Researcher: The target is an HTH hxlR-type domain-containing protein, with this sequence: MLTKEELPECPVATTVSLIGSKWKLLIIRNLLERPWRFNELKKNLEGISQKVLTDSLRSMEDDGLIIRTVYPEVPPKVEYSLSELGLTLKPILDLNGRMG

The starting minibinder is: SREERIARYRRGMERVKSILLRVGRMSKEEQLRAMRRLYEEVKDLLSRRQRASFEAALEEMEREEDIAALVMMVAFRTYAALYKGLEAAQ

Folding the sequences together gives this model.
């Protein structure tokens, strides 16, 4: 059990980590439906900062859960979609979400 | 052996899927216990960085009251790591 003198330190770091996981799950929910562009995600996910969205997308791309596709248009079109690995988990995500 | 290592990767992946399917019906205490058990089963299959990240997440889970989102994201990352390890072992 933590001492009372340590209480003020935990909430910020803990809240940020949990909040980051909630943002990532919301991003995944959107990507289950279709590919999305960065600005579409930012508008749909009200309250997310550009930095948090960028960091979340990079983190999930590094983990192999999503892919970033650049189409050579003018200006370039960038879309995010679930990777083949991420799509493998879709049935599990659908079962957990279908009851709501 | 190689066959034994491949089997361990596959069992770990099945364990992750089981957690993900049940997470919404589990209490916090059940979720944390399942994640600790998962870690003990697969930690030798993870890199040093992956282990440190998992251990930090376990500490976070102890401090939070509602950890389902964190459990799901750690489980997804673990599944991806095991999947990549299985590909490399085959």
């Amino acid at each position: 059990m933590l001492t009372k003198e340590e209480l003020p330190e935990c909430p910020v770091a803990t809240t940020v980590s949990l909040i980051g996981s909630k943002w990532k799950l919301l991003i995944i929910r959107n990507l289950l439906e279709r590919p999305w562009r960065f600005n579409e995600l930012k508008k749909n996910l009200e309250g997310i900062s550009q930095k948090v969205l960028t960091d979340s997308l990079r983190s999930m791309e590094d983990d192999g859960l999503i892919i970033r596709t650049v189409y050579p248009e003018v200006p370039p079109k960038v879309e995010y979609s679930l990777s083949e690995l991420g799509l493998t988990l879709k049935p599990i995500l659908d079962l957990n979400g279908r009851m709501g | 052996s190689r066959e034994e290592r491949i089997a361990r990767y596959r069992r770990g992946m099945e364990r992750v899927k089981s957690i993900l399917l049940r997470v919404g019906r589990m209490s916090k205490e059940e979720q944390l216990r399942a994640m600790r058990r998962l870690y003990e089963e697969v930690k030798d299959l993870l890199s040093r960085r992956q282990r440190a990240s998992f251990e930090a997440a376990l500490e976070e889970m102890e401090r939070e009251e509602d950890i389902a989102a964190l459990v799901m994201m750690v489980a997804f990352r673990t599944y991806a790591a095991l999947y990549k390890g299985l590909e490399a072992a085959q």

Modeller: Every structure here, and every gain, loss or unchanged result, is a computational estimate rather than a measurement.

Researcher: The first design changes binder tyrosine 79 to tryptophan and alanine 81 to proline, both in helix 4. Tyr79 rests against target Leu85 and Leu89, while Ala81 has no regular partner. Does predicted binding match, exceed or fall short of the start?

Modeller: It falls far short, and no reliable pose emerges. Proline probably disrupts the helix's backbone hydrogen bonding, though its effect isn't isolated. The start remains the baseline, the design each variant builds on until one improves on it.

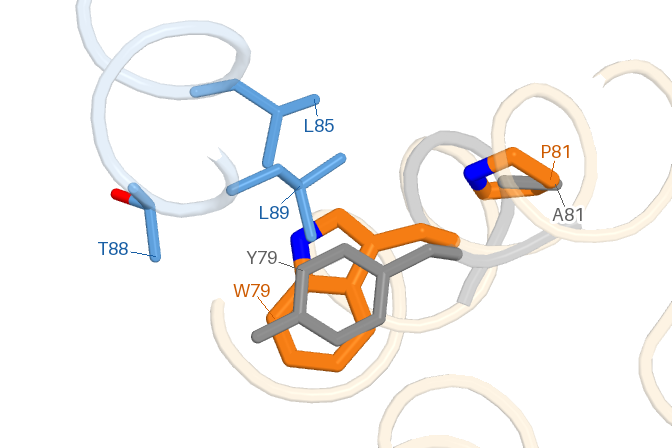
Tyrosine 79 to tryptophan and alanine 81 to proline are overlaid on the baseline pose, with old side chains gray, new ones orange, and target Leu85, Thr88 and Leu89 blue. Dashes in these pictures mark polar contacts in a single prediction; only those that persist from model to model count as bonds in the text.

Researcher: Next are glutamate 64 to serine in a loop, and phenylalanine 76 to methionine and arginine 77 to alanine in helix 4. Glu64 contacts target Leu18, Phe76 meets target Leu25, Ile28, Leu65, Leu89 and Leu93, and Arg77 forms a salt bridge with target Asp63. Would this design be preferred?

Modeller: Yes, it is predicted to bind far better and becomes the baseline. Met76 keeps target Leu65, Leu89 and Leu93, Ser64 and Ala77 make little contact, and binder Tyr79 gains a hydrogen bond to target Thr88. Slimmer side chains may let the helix settle better, but no single substitution can take the credit.

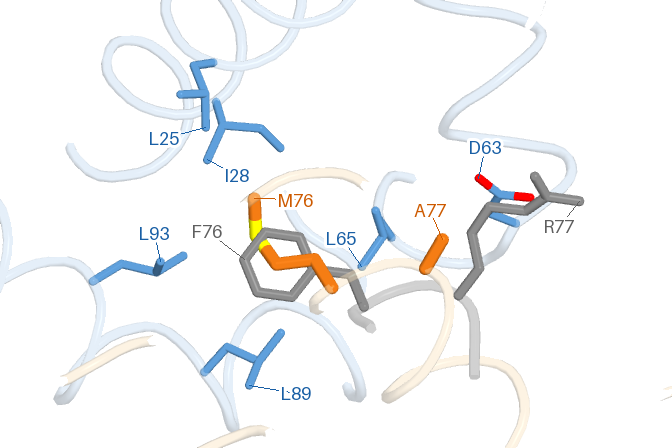
Phenylalanine 76 to methionine and arginine 77 to alanine appear with target Asp63, Leu65, Leu89 and Leu93.

Researcher: Take serine 64 to valine and tyrosine 79 to methionine. Ser64 grazes target Leu18, and Tyr79 has that bond to target Thr88. Does predicted binding drop?

Modeller: Yes, steeply, and the binder's placement becomes uncertain. Losing the aromatic ring and its hydrogen bond may matter, as may a branched residue in the loop.

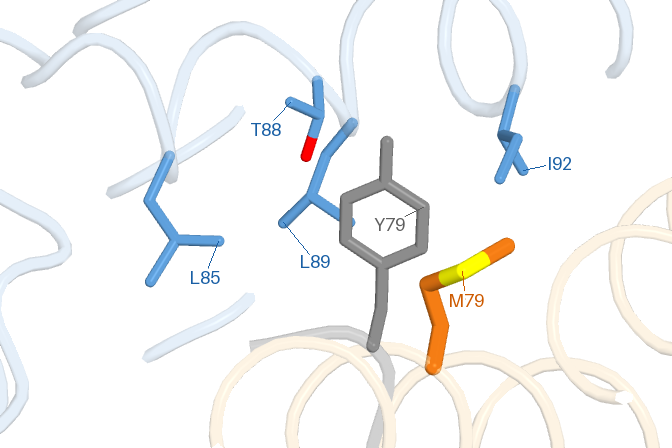
Tyrosine 79 to methionine is shown with target Leu85, Thr88, Leu89 and Ile92.

Researcher: In helix 4, consider leucine 70 to isoleucine and methionine 73 to leucine. Both original residues touch target Ser21, and Met73 also reaches target Lys24, Leu25 and Met60. Is the pair likely to be harmful?

Modeller: Yes, weaker binding is predicted. Ile70 shifts to target Leu18, Leu73 loses target Met60, and the bond to target Thr88 disappears. Methionine's long, flexible chain may reach where leucine cannot.

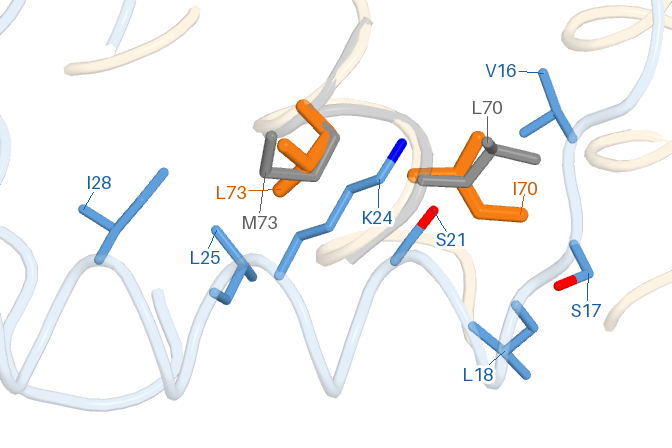
Methionine 73 to leucine and leucine 70 to isoleucine appear with target Leu18, Ser21, Lys24 and Leu25.

Researcher: Now lysine 17 to methionine in helix 1, and alanine 69 to tryptophan in helix 4. Lys17 lies against target Ile92, and Ala69 against target Ser21 and Lys22. True or false: the binder weakens.

Modeller: True, by a large predicted margin. Both positions keep their partners and Trp69 adds target Leu25, but binder Met76 loses target Leu65, and the bond to target Thr88 goes. The bulky ring may lever the helix out of position.

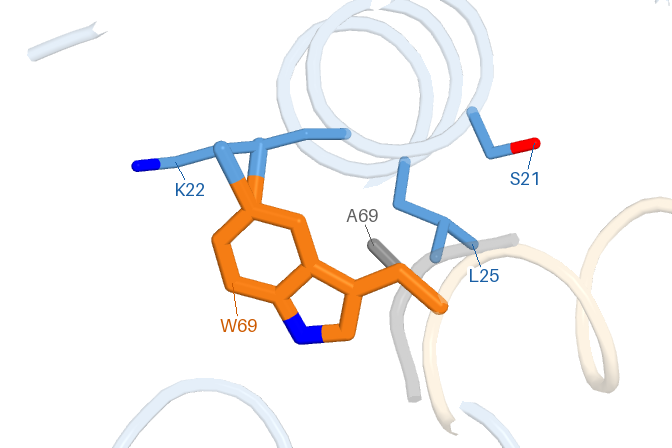
Alanine 69 to tryptophan is shown with target Ser21, Lys22 and Leu25.

Researcher: What about alanine 69 to leucine, leucine 70 to methionine and tyrosine 83 to phenylalanine, all in helix 4? The first two sit by target Ser21, and Tyr83 covers target Leu85. Does this retain, exceed or fall short of baseline binding?

Modeller: It is predicted to fall far short. Leu69 meets target Leu18, Lys22 and Leu25, Met70 makes only glancing contacts, and Phe83 keeps target Leu85. Hydrogen bonds from binder Tyr79 to target Thr88 and from binder Lys84 to the target Asp63 backbone are lost. Bulk at 69 is again a plausible cause.

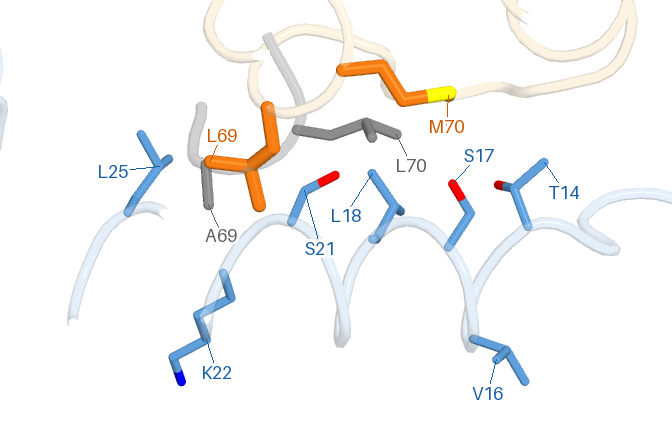
Alanine 69 to leucine and leucine 70 to methionine appear with target Leu18, Ser21, Lys22 and Leu25.

Researcher: Consider glutamate 60 to histidine in helix 3 and alanine 80 to leucine in helix 4. Glu60 brushes target Leu18, and Ala80 sits against target Leu85. Would this be preferred?

Modeller: No, the baseline is expected to bind far better. With no dependable pose, crowding at position 80 is only a guess.

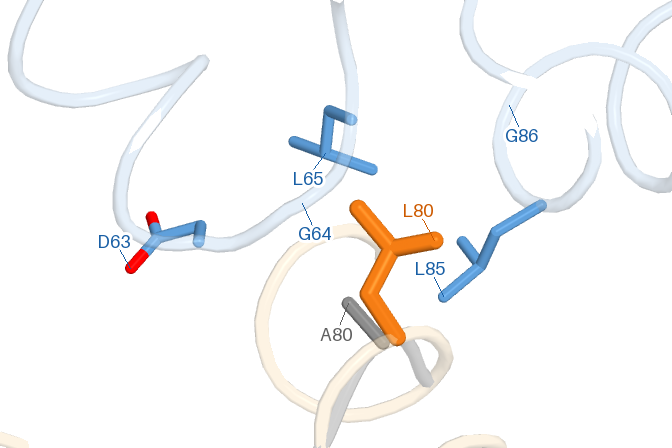
Alanine 80 to leucine is overlaid on the baseline pose near target Asp63, Leu65 and Leu85.

Researcher: Judge serine 53 to leucine and alanine 57 to valine in helix 3, with alanine 77 to lysine. Ser53 skims target Val12 and Val16, Ala57 contacts that same Val16, and Ala77 grazes target Asp63 and Leu65. Does binding drop?

Modeller: No, the prediction holds about steady, and the baseline stays. Leu53 meets target Ile19, Val57 keeps target Val16, and Lys77 restores the salt bridge to target Asp63. That bridge may add little, since pairing charges means stripping water from them.

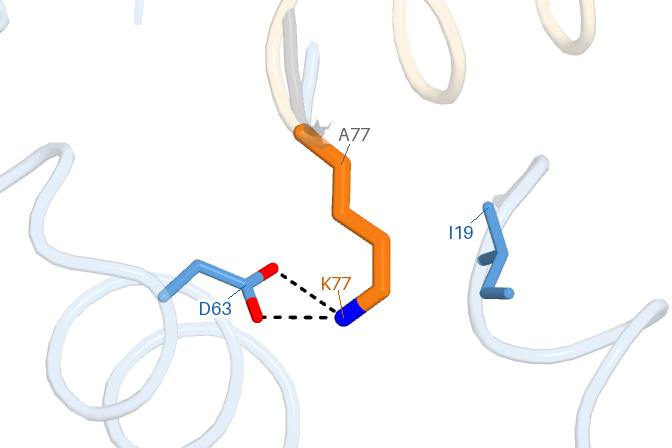
Alanine 77 to lysine is shown with target Ile19 and Asp63.

Researcher: Next, alanine 57 to proline and alanine 69 to glycine, where the alanines touch target Val16 and target Ser21 and Lys22, respectively. Is harm likely?

Modeller: Yes, predicted binding is much weaker. Pro57 has no lasting contact, and Gly69 only skims target Ser21 and Leu25. Both residues tend to destabilize helices, so either could be responsible.

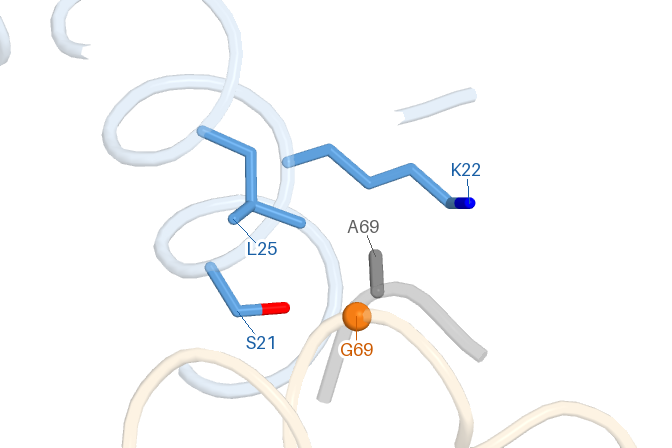
Alanine 69 to glycine appears with target Ser21, Lys22 and Leu25.

Researcher: Take aspartate 66 to leucine and tyrosine 79 to phenylalanine. Asp66, in the loop, lightly touches target Leu18 and Lys22, while Tyr79 bonds to target Thr88. True or false: binding weakens.

Modeller: True, the predicted loss is large, and the pose is unresolved. Phenylalanine lacks the hydrogen-bonding hydroxyl, and leucine removes a negative charge near target Lys22. Both could contribute.

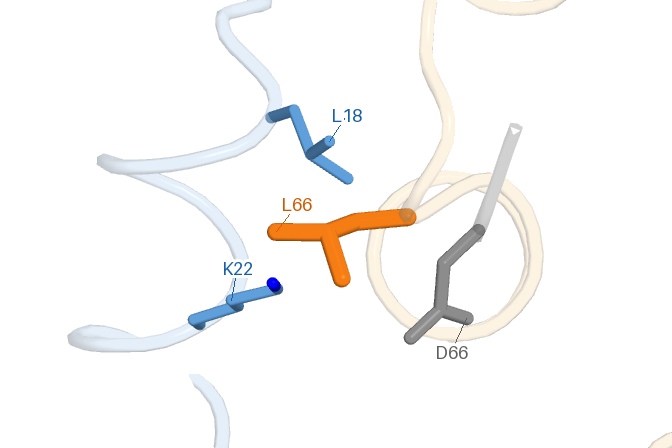
Aspartate 66 to leucine is overlaid on the baseline pose beside target Leu18 and Lys22.

Researcher: Suppose tyrosine 79 to phenylalanine comes instead with leucine 70 to lysine, replacing the leucine beside target Ser21. Does that match, exceed or fall short of the baseline?

Modeller: Its computed binding falls short. Lys70 hydrogen-bonds to target Ser17, and binder Asp66 pairs with target Lys22. Phe79 touches target Thr88 and Leu89 without a hydrogen bond, and binder Lys84 loses its bond to target Asp63. The new polar contacts apparently fail to compensate.

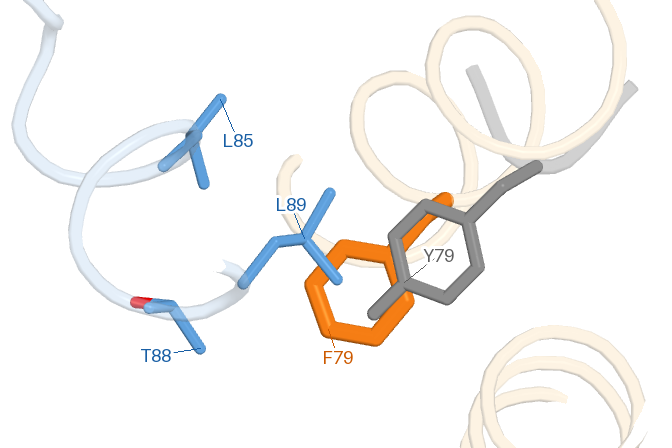
Tyrosine 79 to phenylalanine is shown with target Leu85, Thr88 and Leu89.

Researcher: Along helix 4, try methionine 72 to isoleucine, methionine 76 to tyrosine and tyrosine 79 to leucine. Met72 touches target Leu25, while Met76 and Tyr79 share target Leu89. Would this be preferred?

Modeller: No, predictions strongly favor the baseline, and no convincing pose forms. One possibility is that Tyr76 pushes a rigid ring and polar hydroxyl among the target's leucines.

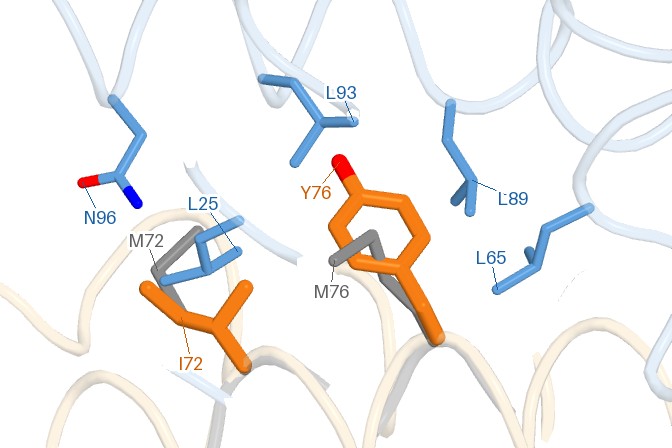
Methionine 76 to tyrosine and methionine 72 to isoleucine are overlaid on the baseline pose with target Leu25, Leu65, Leu89 and Leu93.

Researcher: Judge leucine 21 to isoleucine in helix 1, aspartate 66 to methionine and alanine 80 to glutamate. Leu21 contacts target Leu95, Asp66 grazes target Leu18 and Lys22, and Ala80 meets target Leu85. Does predicted binding drop?

Modeller: Yes, sharply, leaving no trustworthy pose to explain it. A larger, charged residue at 80 would plausibly suit its hydrophobic neighbor poorly.

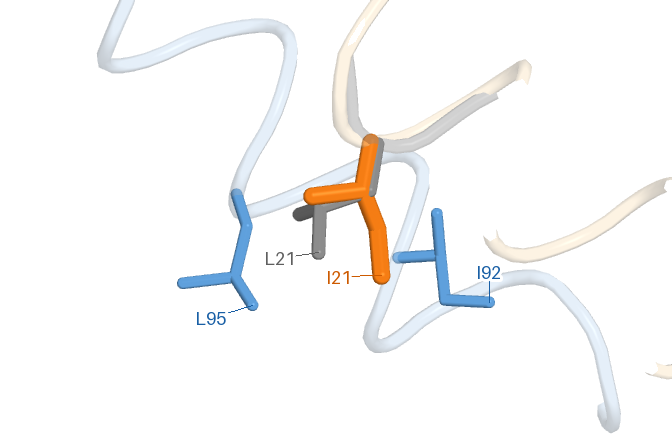
Leucine 21 to isoleucine is overlaid on the baseline pose beside target Ile92 and Leu95.

Researcher: Now alanine 57 to leucine, serine 64 to phenylalanine and alanine 80 to asparagine. The originals lie by target Val16, Leu18 and Leu85, respectively. Is this likely to hurt?

Modeller: Yes, modelled binding is far worse, and the binder sits differently. Leu57 moves to target Leu89, Pro91 and Ile92, Phe64 to target Glu84, Leu85 and Thr88, and Asn80 bonds to target Ser21 and Asn96. This suggests that the substitutions together disfavor the original fit.

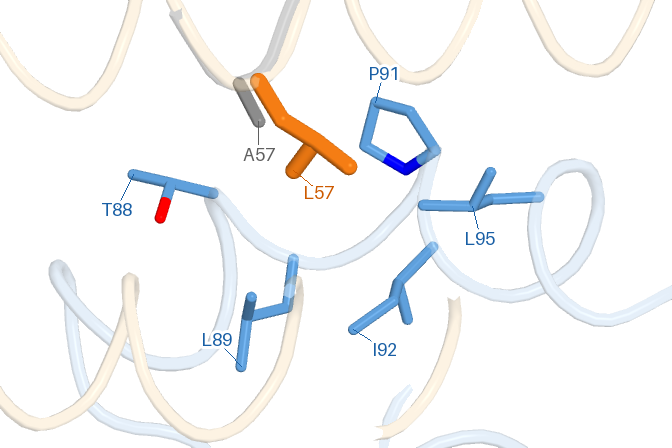
Alanine 57 to leucine appears with target Leu89, Pro91 and Ile92, with the old binder overlaid on the new pose.

Researcher: Consider alanine 52 to methionine and tyrosine 79 to isoleucine. Ala52, in helix 3, has no regular partner, while Tyr79 engages target Leu85, Thr88 and Leu89. True or false: the binder weakens.

Modeller: False, predicted binding barely shifts, so the baseline stays. Met52 finds no partner and Ile79 keeps only target Leu89, while binder Met72 gains target Arg98 and binder Ala80 shifts to target Leu65. The bond to target Thr88 therefore seems dispensable in some settings.

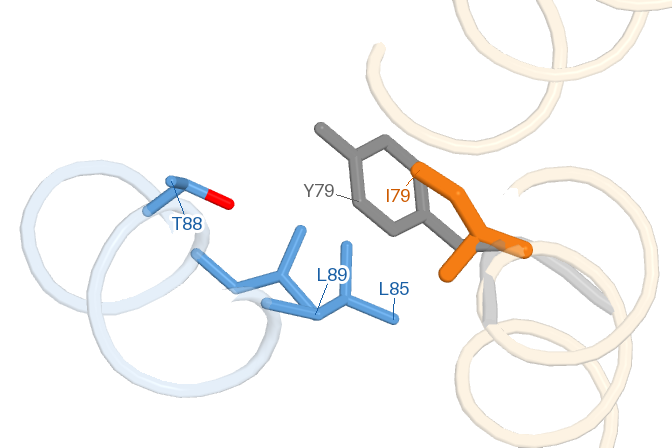
Tyrosine 79 to isoleucine is shown with target Leu85, Thr88 and Leu89.

Researcher: Take arginine 25 to phenylalanine in helix 1, with alanine 57 to phenylalanine. Arg25 brushes target Met99, and Ala57 rests on target Val16. Is baseline binding retained, exceeded or reduced?

Modeller: It is roughly retained in the prediction, and neither substitution is kept. Phe25 has no consistent contact, and Phe57 just grazes target Ser17. Hydrophobic rings probably offer little unless they become buried.

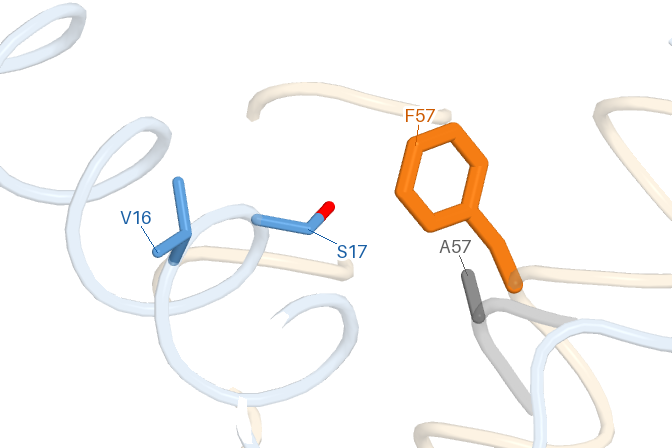
Alanine 57 to phenylalanine appears with target Val16 and Ser17.

Researcher: What of alanine 57 to threonine and alanine 80 to methionine, replacing the alanines against target Val16 and Leu85? Would that be preferred?

Modeller: No, the baseline is predicted to bind better. Thr57 scarcely reaches target Val16. Met80 spreads over target Asp63, Gly64, Leu65, Leu85 and Leu89, but binder Tyr79 and Lys84 lose their hydrogen bonds. Its extra contacts may come at the cost of displacing its neighbors.

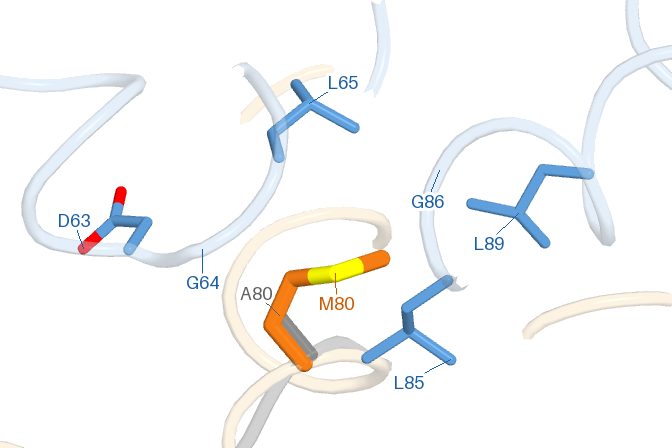
Alanine 80 to methionine is shown with target Asp63, Gly64, Leu65, Leu85 and Leu89.

Researcher: Judge methionine 76 to isoleucine with tyrosine 79 to tryptophan. Met76 contacts target Leu65, Leu89 and Leu93, and Tyr79 engages target Leu85, Thr88 and Leu89. Does predicted binding drop?

Modeller: No, it climbs, and this becomes the baseline. Ile76 keeps those partners and adds target Ile28. Trp79 hydrogen-bonds to target Thr88 and lies against target Leu89 and Ile92. The pair probably fills the hydrophobic surface better while preserving a hydrogen bond donor. Tryptophan also appears in the first design, which casts more suspicion on the proline there, although the surrounding residues differ.

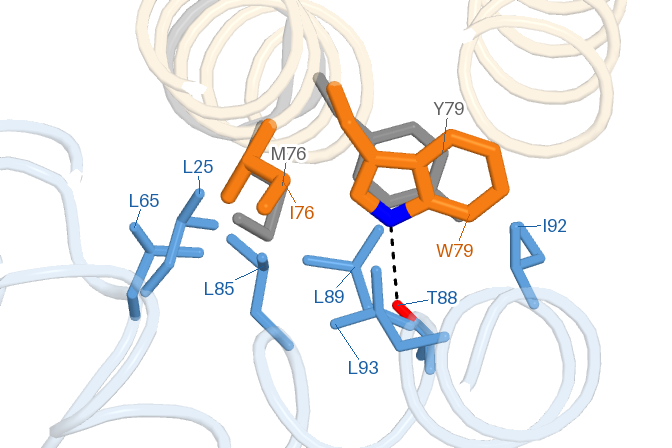
Methionine 76 to isoleucine and tyrosine 79 to tryptophan appear with target Leu65, Thr88, Leu89, Ile92 and Leu93.

Researcher: Now leucine 21 to tyrosine, methionine 73 to asparagine and tryptophan 79 to valine. Leu21 touches target Ile92 and Leu95, Met73 spans target Ser21, Lys24, Leu25 and Ile28, and Trp79 has the contacts you just described. Is harm likely?

Modeller: Yes, a large loss is predicted, with no well-defined pose. Shortening residues 73 and 79 probably strips away central packing, though Tyr21 may also contribute.

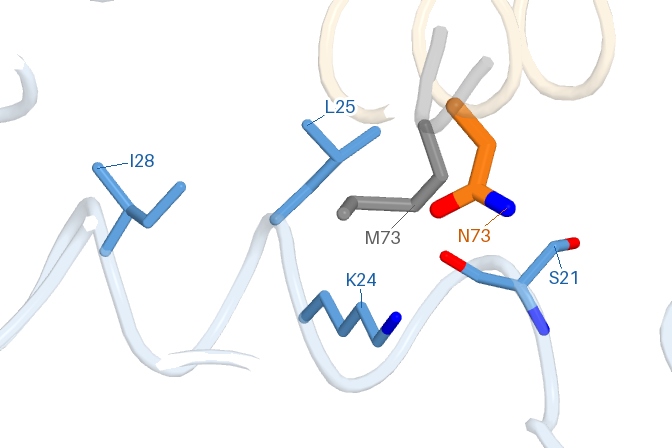
Methionine 73 to asparagine is shown with target Ser21, Lys24, Leu25 and Ile28.

Researcher: Which design is best overall?

Modeller: The one carrying glutamate 64 to serine, phenylalanine 76 to isoleucine, arginine 77 to alanine and tyrosine 79 to tryptophan. It has a confidently modelled interface and is predicted to bind far better than the start. Its sequence is: SREERIARYRRGMERVKSILLRVGRMSKEEQLRAMRRLYEEVKDLLSRRQRASFEAALEEMERSEDIAALVMMVAIATWAALYKGLEAAQ

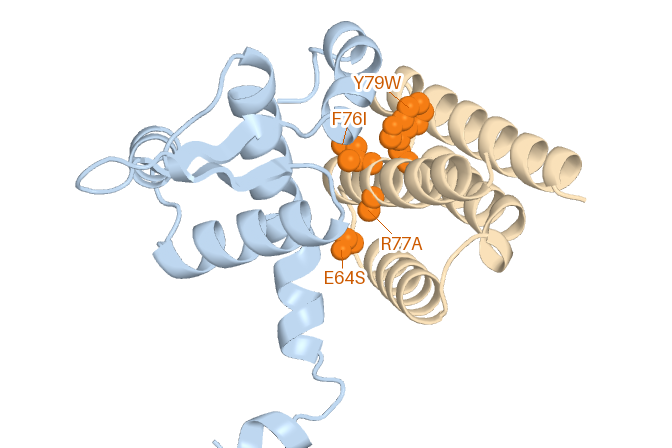
The whole complex shows the target in pale blue and the binder in pale orange, with side chains that differ from the start as orange spheres.

Researcher: What does this target want from a binder?

Modeller: The predictions favor an intact helix 4 with a closely fitted hydrophobic face. That means flexible methionines at 72 and 73 against target Leu25, and an aliphatic residue such as isoleucine at 76 among target Ile28, Leu65, Leu89 and Leu93. Alongside Ile76, they favor tryptophan at 79, which both packs and bonds to target Thr88. Binder Tyr83 covers target Leu85, and binder Lys84 bonds to the target Asp63 backbone. From helix 1, binder Lys17, Leu20 and Leu21 gather around target Ile92.

They also favor keeping alanine at binder positions 69 and 80, since every design replacing either fares worse, though always with other substitutions present. They argue against proline or glycine in the helices and against polar replacements at 73 or 76. Extra contacts, including a salt bridge from position 77, do not by themselves promise better predicted binding.